A nanobody on a cyanobacterial nucleotidyltransferase, one substitution at a time

The surface covered here is a mixed one: a helix offering aromatic rings alongside charged side chains, the edge of a neighbouring strand, and loops whose backbone is open to hydrogen bonding. The target is a nucleotidyltransferase family protein from Cyanophyceae, and the binder is a nanobody, a single antibody domain that reads its target mainly through three loops, CDR1, CDR2 and CDR3. Every structure and outcome below is computed by a prediction model; none has been tested in the laboratory.

The target sequence: MVLTAIAQLAPAYPLVERVYLFGSVTQADRFHTNSDIDVAVEGTDAGTYFAFWRDLERLCFNWIIDLREINTPSHFTETIKQQGELVYERPDLAA

The starting nanobody: QVQLQESGGGLVQPGGSLRLSCTASESISSFFGMGWYRQISGKERELVARIYIFPPGIDYSDSVKGRFTITRDNTKNTVYLQMNSLKRGDTAVYYCNARSLSIRVSGSIWGQGTQVTVSS

Here is the predicted structure of the unmutated complex.
């Protein structure tokens, strides 16, 4: 569900560079039907961030998406990139 | 820490109406969105209605379209769910949920739940 939604949406948002899953959704024994889905997005501006968040939630109807912006290097950002699951990368990262 | 307080649940006859209220401890104009979810005994939690502030939008589950209406009142920091034409299948615990725009609050904020019972 969420992987399909990301694959559909991310190409429509040219600023979005990478999308990761992290947290319980990446851990089959910890993910439950009442869990929020933790998603990280790299490359957004403020308008794109909220539009992507809303559209992603609408495609994932019954789930709540917790979308985190990881544009700025930090311990949190590095942890996501090291331990999260990369699920989308813009084909033209040099552009 | 943001808190949500639900009220308005209770016992009602089939065909009846109830209005649920969810009041936030801060201004709801600072939220990405708010919504109502319900859990019918023995089932998974499901969306009932959801209102987004940025960008604006309203979603209803198919099971409640035309019968339930979600609204918000920023001056009272409250989101309402008007439930009309209630059916026995609407019996559930109803939970308010909010997602904040604030960086200090990531993830979901849930109320404690309010019981709605539709019984003849």
């Amino acid at each position: 569900m969420v992987l399909t939604a990301i694959a559909q949406l991310a190409p429509a948002y040219p600023l979005v560079e990478r999308v990761y899953l992290f947290g319980s959704v990446t851990q089959a024994d910890r993910f439950h039907t009442n869990s929020d889905i933790d998603v990280a997005v790299e490359g957004t501006d403020a308008g794109t961030y909220f539009a992507f968040w809303r559209d992603l939630e609408r495609l994932c109807f019954n789930w709540i998406i917790d979308l985190r912006e990881i544009n700025t290097p930090s311990h949190f950002t590095e942890t996501i990139k090291q331990q999260g699951e990369l699920v989308y990368e813009r084909p033209d990262l040099a552009a | 820490q943001v808190q949500l307080q639900e009220s308005g649940g209770g016992l009602v006859q089939p065909g009846g109406s109830l209005r649920l209220s969810c009041t936030a401890s801060e201004s709801i104009s600072s939220f990405f969105g708010m919504g109502w979810y319900r859990q019918i005994s023995g089932k998974e939690r499901e969306l009932v209605a959801r209102i987004y502030i940025f960008p604006p939008g309203i979603d209803y589950s198919d099971s409640v379209k035309g019968r339930f209406t979600i609204t918000r009142d920023n001056t009272k920091n409250t989101v309402y769910l008007q439930m009309n034409s209630l059916k026995r299948g609407d019996t559930a615990v109803y939970y308010c949920n909010a997602r904040s725009l604030s960086i200090r609050v990531s993830g979901s904020i849930w109320g404690q739940g309010t019981q709605v019972t539709v019984s003849s």

Residues are numbered sequentially along each chain. On the target, the helix contributes F50, A51, W53, R54, E57 and R58, and the strands contribute I64, D66 and R68. In the starting model, binder F32 in CDR1 packs against target F50, W53 and R54. In CDR2, Y52 packs on R54 and hydrogen-bonds to E57, R50 hydrogen-bonds to the backbone of F61, and D59 forms a salt bridge with R58. In CDR3, R99 pairs with E57 while lying against W53 and I64, L101 packs on F50, and S106 hydrogen-bonds to R68. Framework residues join in too, with Y37 and W110 on I64, and E44, R45 and L47 along the target's loops.

The first round combines two CDR3 substitutions, N97W and R99F. The pair is predicted to be deleterious, so the template stays as it was. In the template, N97 makes only slight contact with I64, while R99 holds the salt bridge to E57. The model gives no reliable placement for the variant. Phenylalanine keeps some bulk for W53 and I64 but has no charge to offer E57, which may be part of the cost, though the effect of N97W cannot be separated.

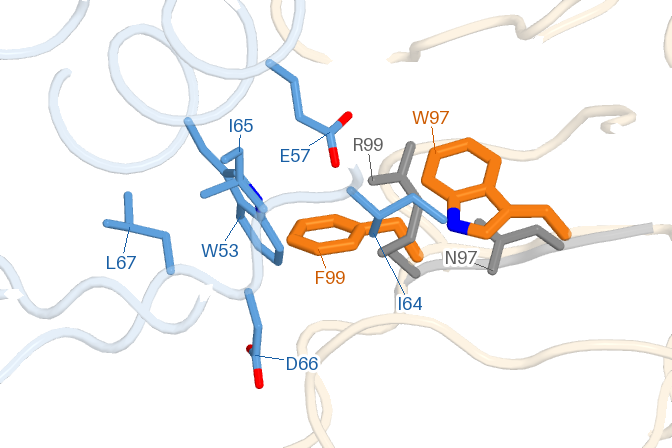
Close-up of N97W and R99F laid onto the earlier design's pose, with the old side chains in gray, the new ones in orange and target residues including W53, E57, I64 and D66 in blue. Dashes in these pictures mark polar contacts in a single prediction; the text follows the consensus of the predictions, so the two can differ.

Next comes I58L, a single substitution in CDR2. It is predicted to be neutral, and the template is kept. I58 only grazes target R58, and leucine is a nonpolar side chain of the same size, so little was at stake. The variant's own pose is uncertain, so its contacts cannot be compared in detail.

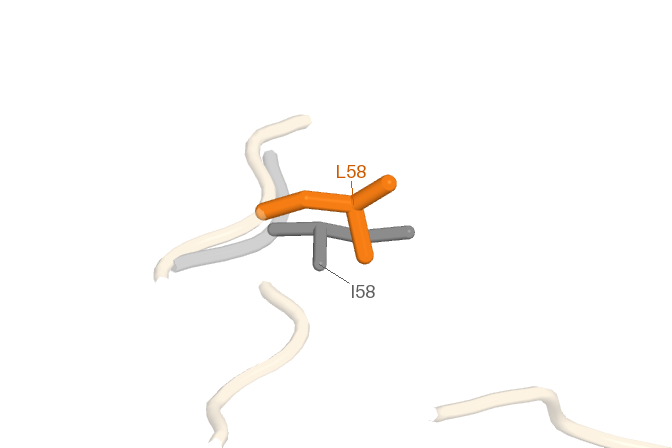
Close-up of I58L in CDR2, where no target residue is close enough to be drawn.

The following round pairs G57F in CDR2 with R99Y in CDR3. Together they are predicted to be deleterious, and the template does not change. G57 lies lightly against target R54, whereas R99 has its salt bridge with E57 and its packing on W53 and I64. Tyrosine is aromatic and polar but uncharged, so it cannot replace that salt bridge. Whether the large ring at 57 also hurts is left open, because the new pose is not dependable.

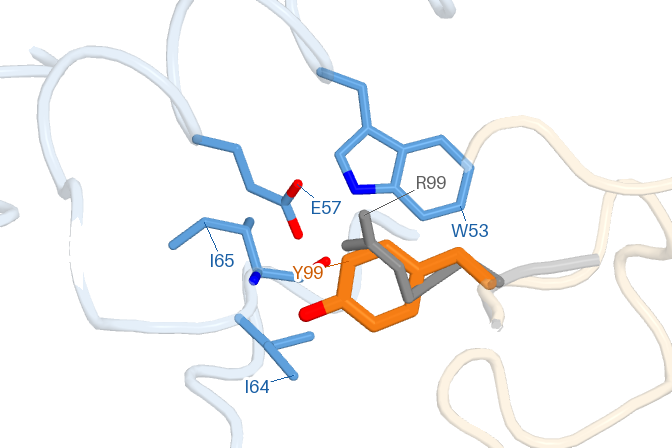
Close-up of R99Y laid onto the earlier design's pose, with target residues W53, E57, I64 and I65.

Two neighbours in CDR3 then change together, R99M and S100I. The prediction is again deleterious, and the template carries on unchanged. Methionine is long and flexible like arginine, but it is nonpolar and leaves E57 without its charged partner. S100 only brushes W53 in the template, and the effect of isoleucine there is hidden by the change beside it. No trustworthy pose is available for the double variant.

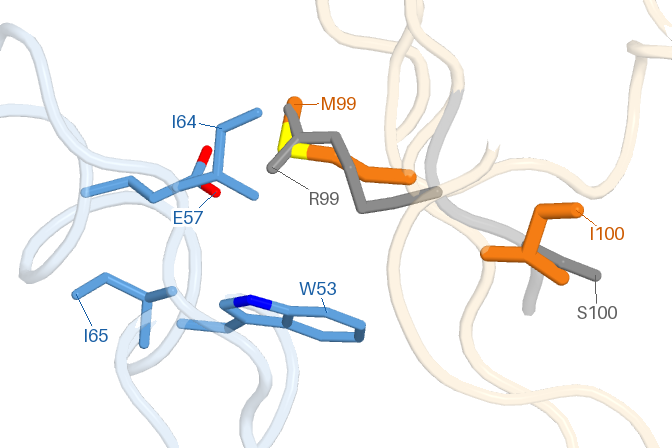
Close-up of R99M and S100I laid onto the earlier design's pose, with target residues W53, E57, I64 and I65.

F32W in CDR1 and G107D in CDR3 make up the next round. The combination is predicted to be deleterious, so neither is adopted. F32 packs among F50, W53 and R54, and the backbone of G107 hydrogen-bonds to D66. Tryptophan is also aromatic but larger, and may not fit the space phenylalanine fills. The model does not settle on a pose, and the two effects cannot be told apart.

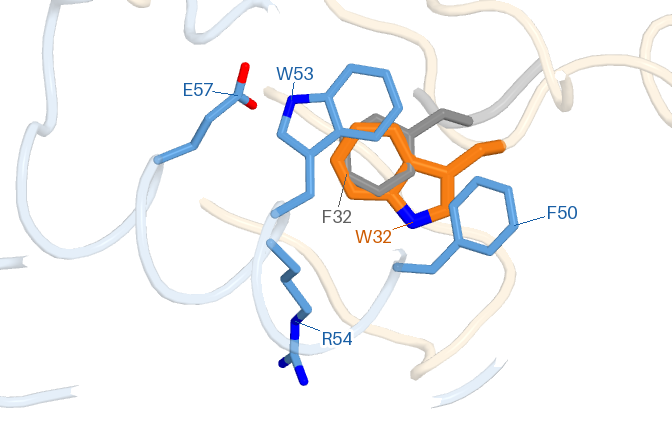
Close-up of F32W in CDR1, with target residues F50, W53, R54 and E57.

G57A is tried alone in CDR2. It is predicted to be beneficial and becomes the new template. Glycine made only slight contact with R54; alanine packs on R58 instead. Its small methyl group probably adds a little contact without crowding. Around it, R50 and Y52 gain packing on E57 and P55 gains packing on F50, while F32 loses its packing on F50 and R99 loses its packing on W53.

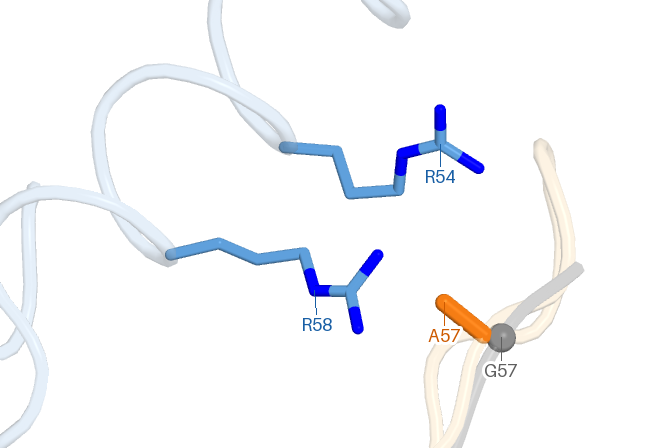
Close-up of G57A in CDR2, with target residues R54 and R58.

On this template, G33V in CDR1 is combined with R104G in CDR3. The pair is predicted to be beneficial, and both substitutions are carried forward. Neither position touches the target before or after, so any benefit must be indirect. F32 regains its packing on F50, R99 regains W53, and I103 now packs on A46, while Y52 gives up its packing on E57, P55 leaves F50 and S106 loses a hydrogen bond to D66. The contacts do not show which of the two substitutions matters.

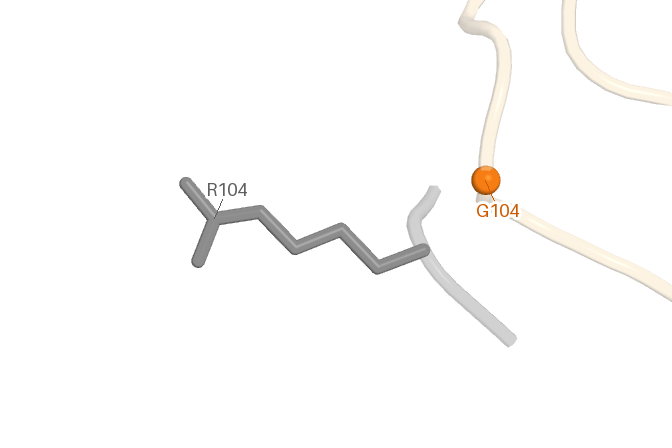
Close-up of R104G, with the old binder laid onto the new pose and no target residue close enough to be drawn.

G107E in CDR3 follows. It is predicted to be neutral, and the template remains. G107 sits lightly against D66, and glutamate makes no steady contact at all. Next door, S106 gives up its packing on R68 but packs on W53 and hydrogen-bonds to D66, and P55 packs on F50. These gains and losses may roughly cancel.

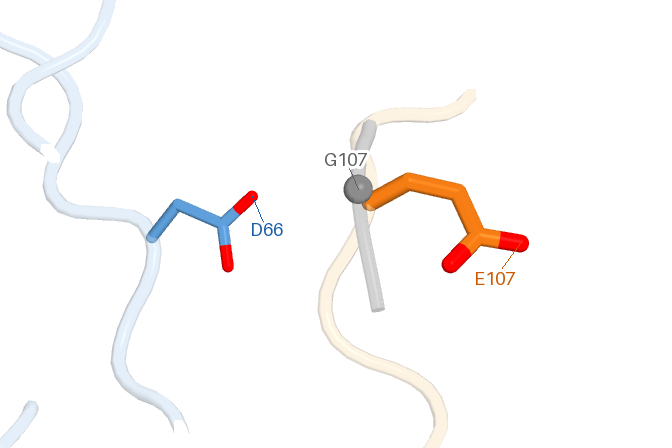
Close-up of G107E in CDR3, with target residue D66.

Another single CDR3 substitution, S108R, comes next. It too is predicted to be neutral and is not carried forward. Serine only brushes D36 and I64, while arginine packs on I64 and forms a salt bridge with E57. However, R99 loses its own salt bridge with E57 and its packing on I64, and R50 no longer packs on E57. The new arginine seems to take over a partner that was already in use.

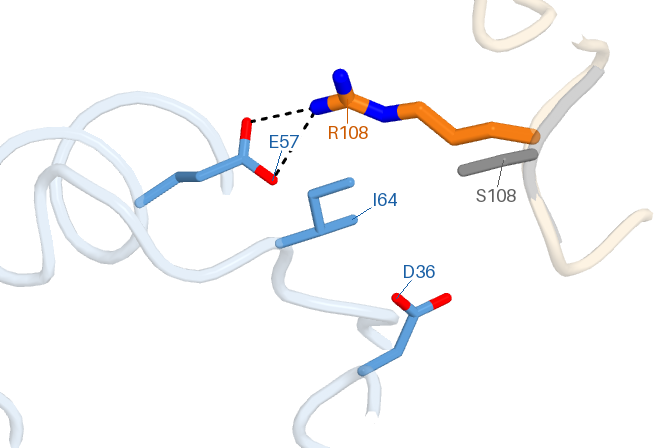
Close-up of S108R in CDR3, with target residues D36, E57 and I64.

Y52I alters the centre of CDR2. It is predicted to be strongly deleterious, and the template stands. In the template Y52 packs on both R54 and R58 and hydrogen-bonds to E57. Isoleucine is nonpolar and lacks both the ring and the hydroxyl, so it cannot make that hydrogen bond. The variant has no reliable pose, but as a lone substitution it makes the importance of this tyrosine unusually clear.

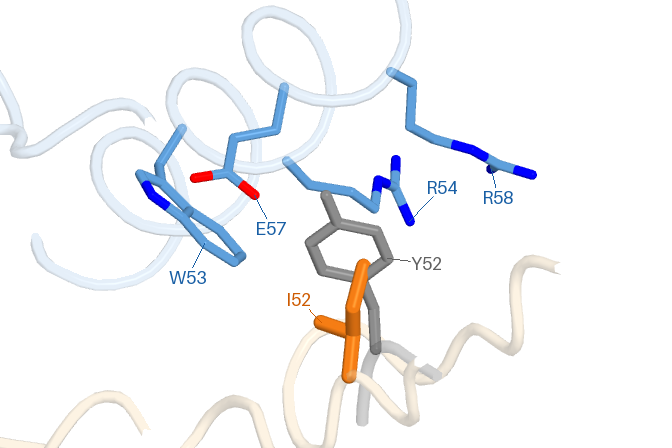
Close-up of Y52I in CDR2, with target residues W53, R54, E57 and R58.

F54Y in CDR2 and R99K in CDR3 are then tested together. They are predicted to be deleterious, and the template is retained. Lysine preserves the positive charge, the salt bridge with E57 and the packing on W53, but it loses the packing on I64. That loss may contribute, since charge is only part of what arginine supplies here. Residue 54 makes only slight contact in either form, touching G47 and F50 as phenylalanine and F50 alone as tyrosine.

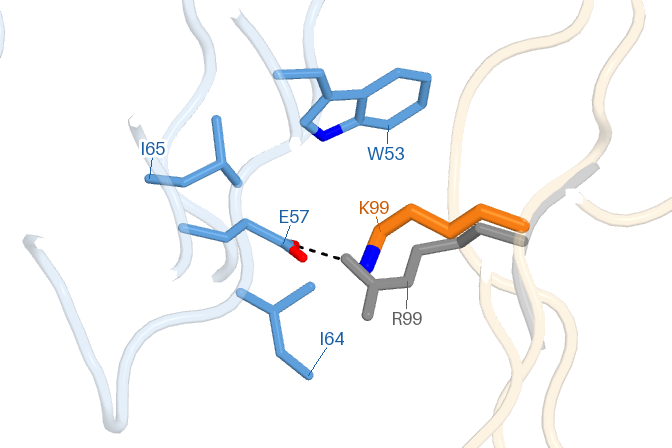
Close-up of R99K in CDR3, with target residues W53, E57, I64 and I65.

The next pair is F32W in CDR1 with Y52E in CDR2. It is predicted to be strongly deleterious, leaving the template in place. Both residues pack on R54 in the template, and Y52 also reaches R58 and E57. Glutamate removes the aromatic ring and brings a negative charge towards E57, which is likely to be unfavourable. The pose is unreliable, and the share due to F32W is unknown.

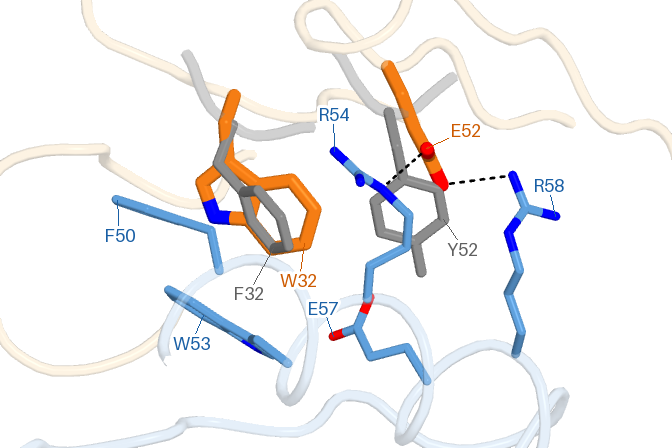
Close-up of F32W and Y52E, with target residues F50, W53, R54, E57 and R58.

P56I in CDR2 is joined with N97F in CDR3. This combination is predicted to be deleterious and is set aside. The backbone of P56 hydrogen-bonds to R54, and with isoleucine that contact disappears. F97 gains no steady contact either, P55 loses A51 and R99 loses I64. A new hydrogen bond from Y37 to the backbone of N62 and packing of R45 on N34 apparently do not compensate.

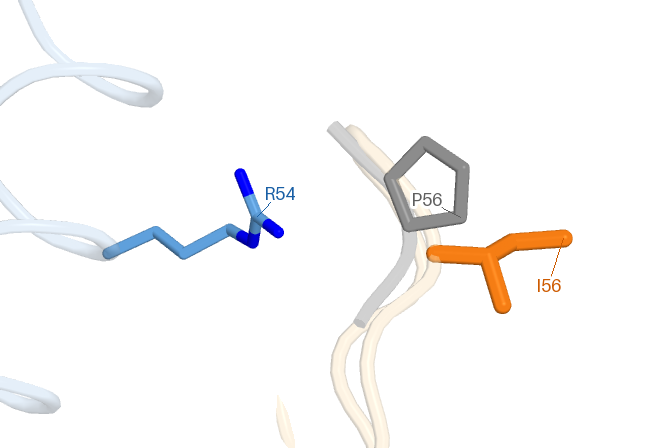
Close-up of P56I in CDR2, with target residue R54.

L101I and S108Y, both in CDR3, form the following round. They are predicted to be deleterious, so the template is unchanged. I101 still packs on F50, as leucine did, and Y108 gains packing on I64 and a hydrogen bond to E57. Meanwhile R50 loses its salt bridge and packing with E57, and R99 shifts its salt bridge from E57 to D66. One new hydrogen bond may be poor exchange for this disturbed charge pairing.

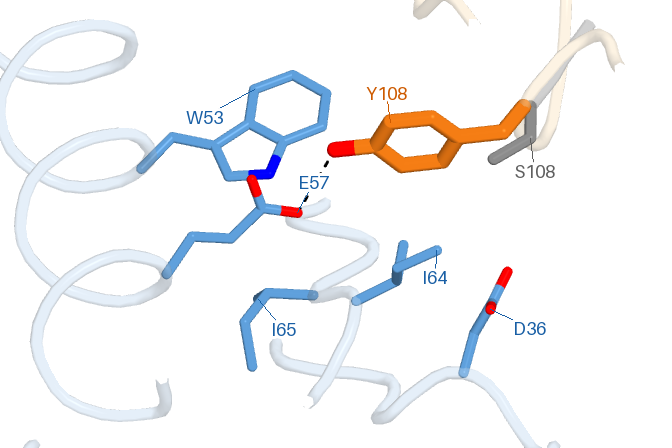
Close-up of S108Y in CDR3, with target residues D36, W53, E57, I64 and I65.

R50S in CDR2 now meets L101H in CDR3. The pair is predicted to be strongly deleterious and goes no further. In the template R50 forms a salt bridge with E57 and hydrogen-bonds to the backbone of E57 and F61, while L101 packs on F50. Serine is short and uncharged, so the salt bridge cannot survive. Histidine is more polar than leucine, but its separate effect is unknown, and the pose is not dependable.

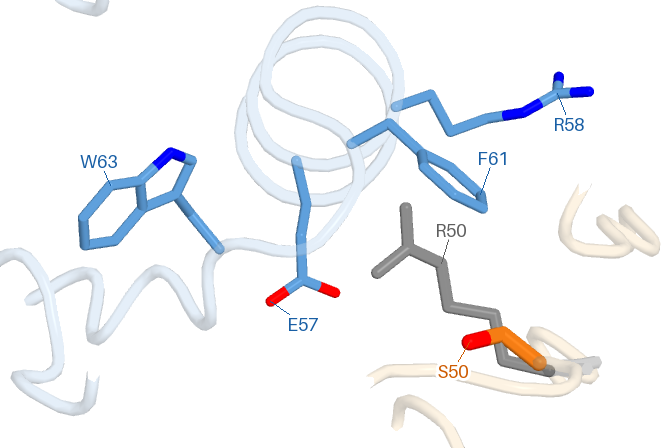
Close-up of R50S in CDR2, with target residues E57, R58, F61 and W63.

R50Y and D59W alter two charged CDR2 positions at once. The result is predicted to be strongly deleterious, and the template is kept. R50 pairs with E57 and D59 pairs with R58, so the two substitutions remove both charged partners. Large aromatic rings cannot replace those salt bridges. Without a reliable pose or single variants, the damage cannot be divided between them.

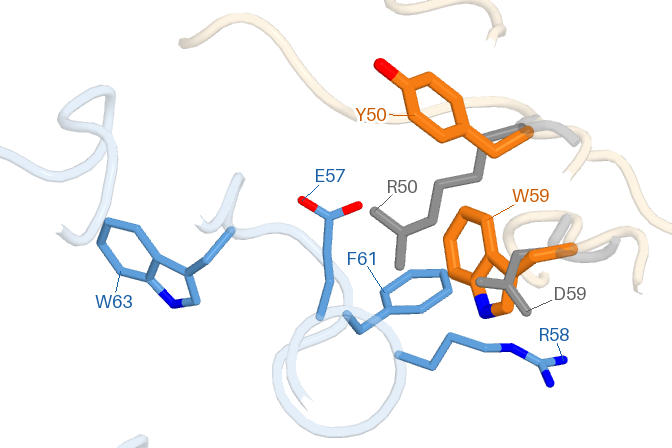
Close-up of R50Y and D59W laid onto the earlier design's pose, with target residues E57, R58, F61 and W63.

S100M is a single substitution in CDR3. It is predicted to be strongly beneficial and enters the template. Serine and methionine both make only slight contact with F50 and W53, and the one listed gain is P55 packing on F50. That same gain appeared in neutral variants, so it does not explain the size of the effect. A larger nonpolar side chain near two aromatic residues is plausible chemistry, but the contacts leave the result largely unexplained.

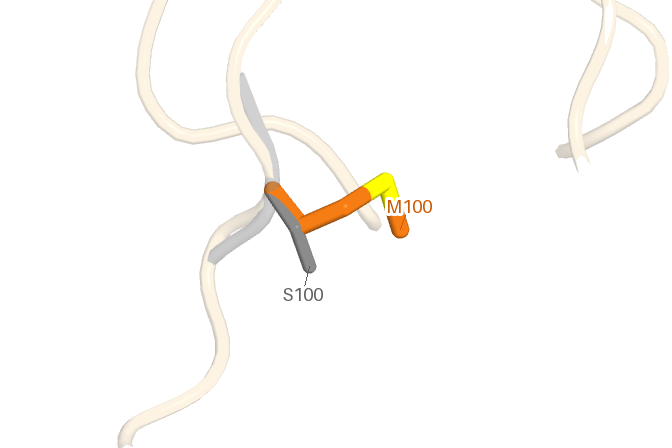
Close-up of S100M in CDR3, with no target residue close enough to be drawn.

The best design overall is therefore the starting nanobody with G33V, G57A, S100M and R104G, predicted to be far better than the start: QVQLQESGGGLVQPGGSLRLSCTASESISSFFVMGWYRQISGKERELVARIYIFPPAIDYSDSVKGRFTITRDNTKNTVYLQMNSLKRGDTAVYYCNARMLSIGVSGSIWGQGTQVTVSS

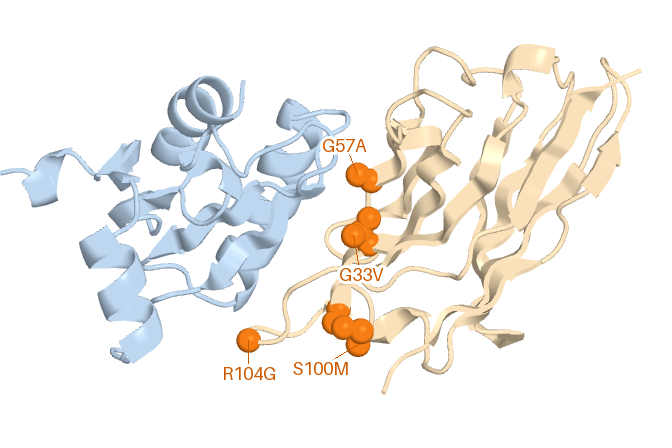
The whole final complex, with the target in pale blue, the binder in pale orange and the side chains that differ from the start as orange spheres.

What does this target want from a binder? The predictions favor an aromatic residue with a hydroxyl at 52, where tyrosine serves R54, R58 and E57; this is the best-supported lesson, because isoleucine alone is strongly deleterious. They also favor arginine at 50 and 99, both paired with E57. Every replacement there scores worse, even lysine at 99, although each was tested alongside another change. Aspartate at 59 suits R58, with the same caution.

Around F50 and W53, the predictions favor nonpolar and aromatic side chains: phenylalanine at 32, leucine at 101 and methionine at 100. I103 completes this patch in the final model, packing on A46, Y49, F50 and E69. Alanine at 57 is favored over glycine, while proline at 56 is best left alone, since its backbone contact with R54 vanished in a losing pair. Positions 58, 107 and 108 tolerate at least one substitution each, with no predicted gain.

The main things to avoid are removing the charges that answer E57 and R58, replacing Y52, and adding a new partner for E57 that displaces the arginines already there.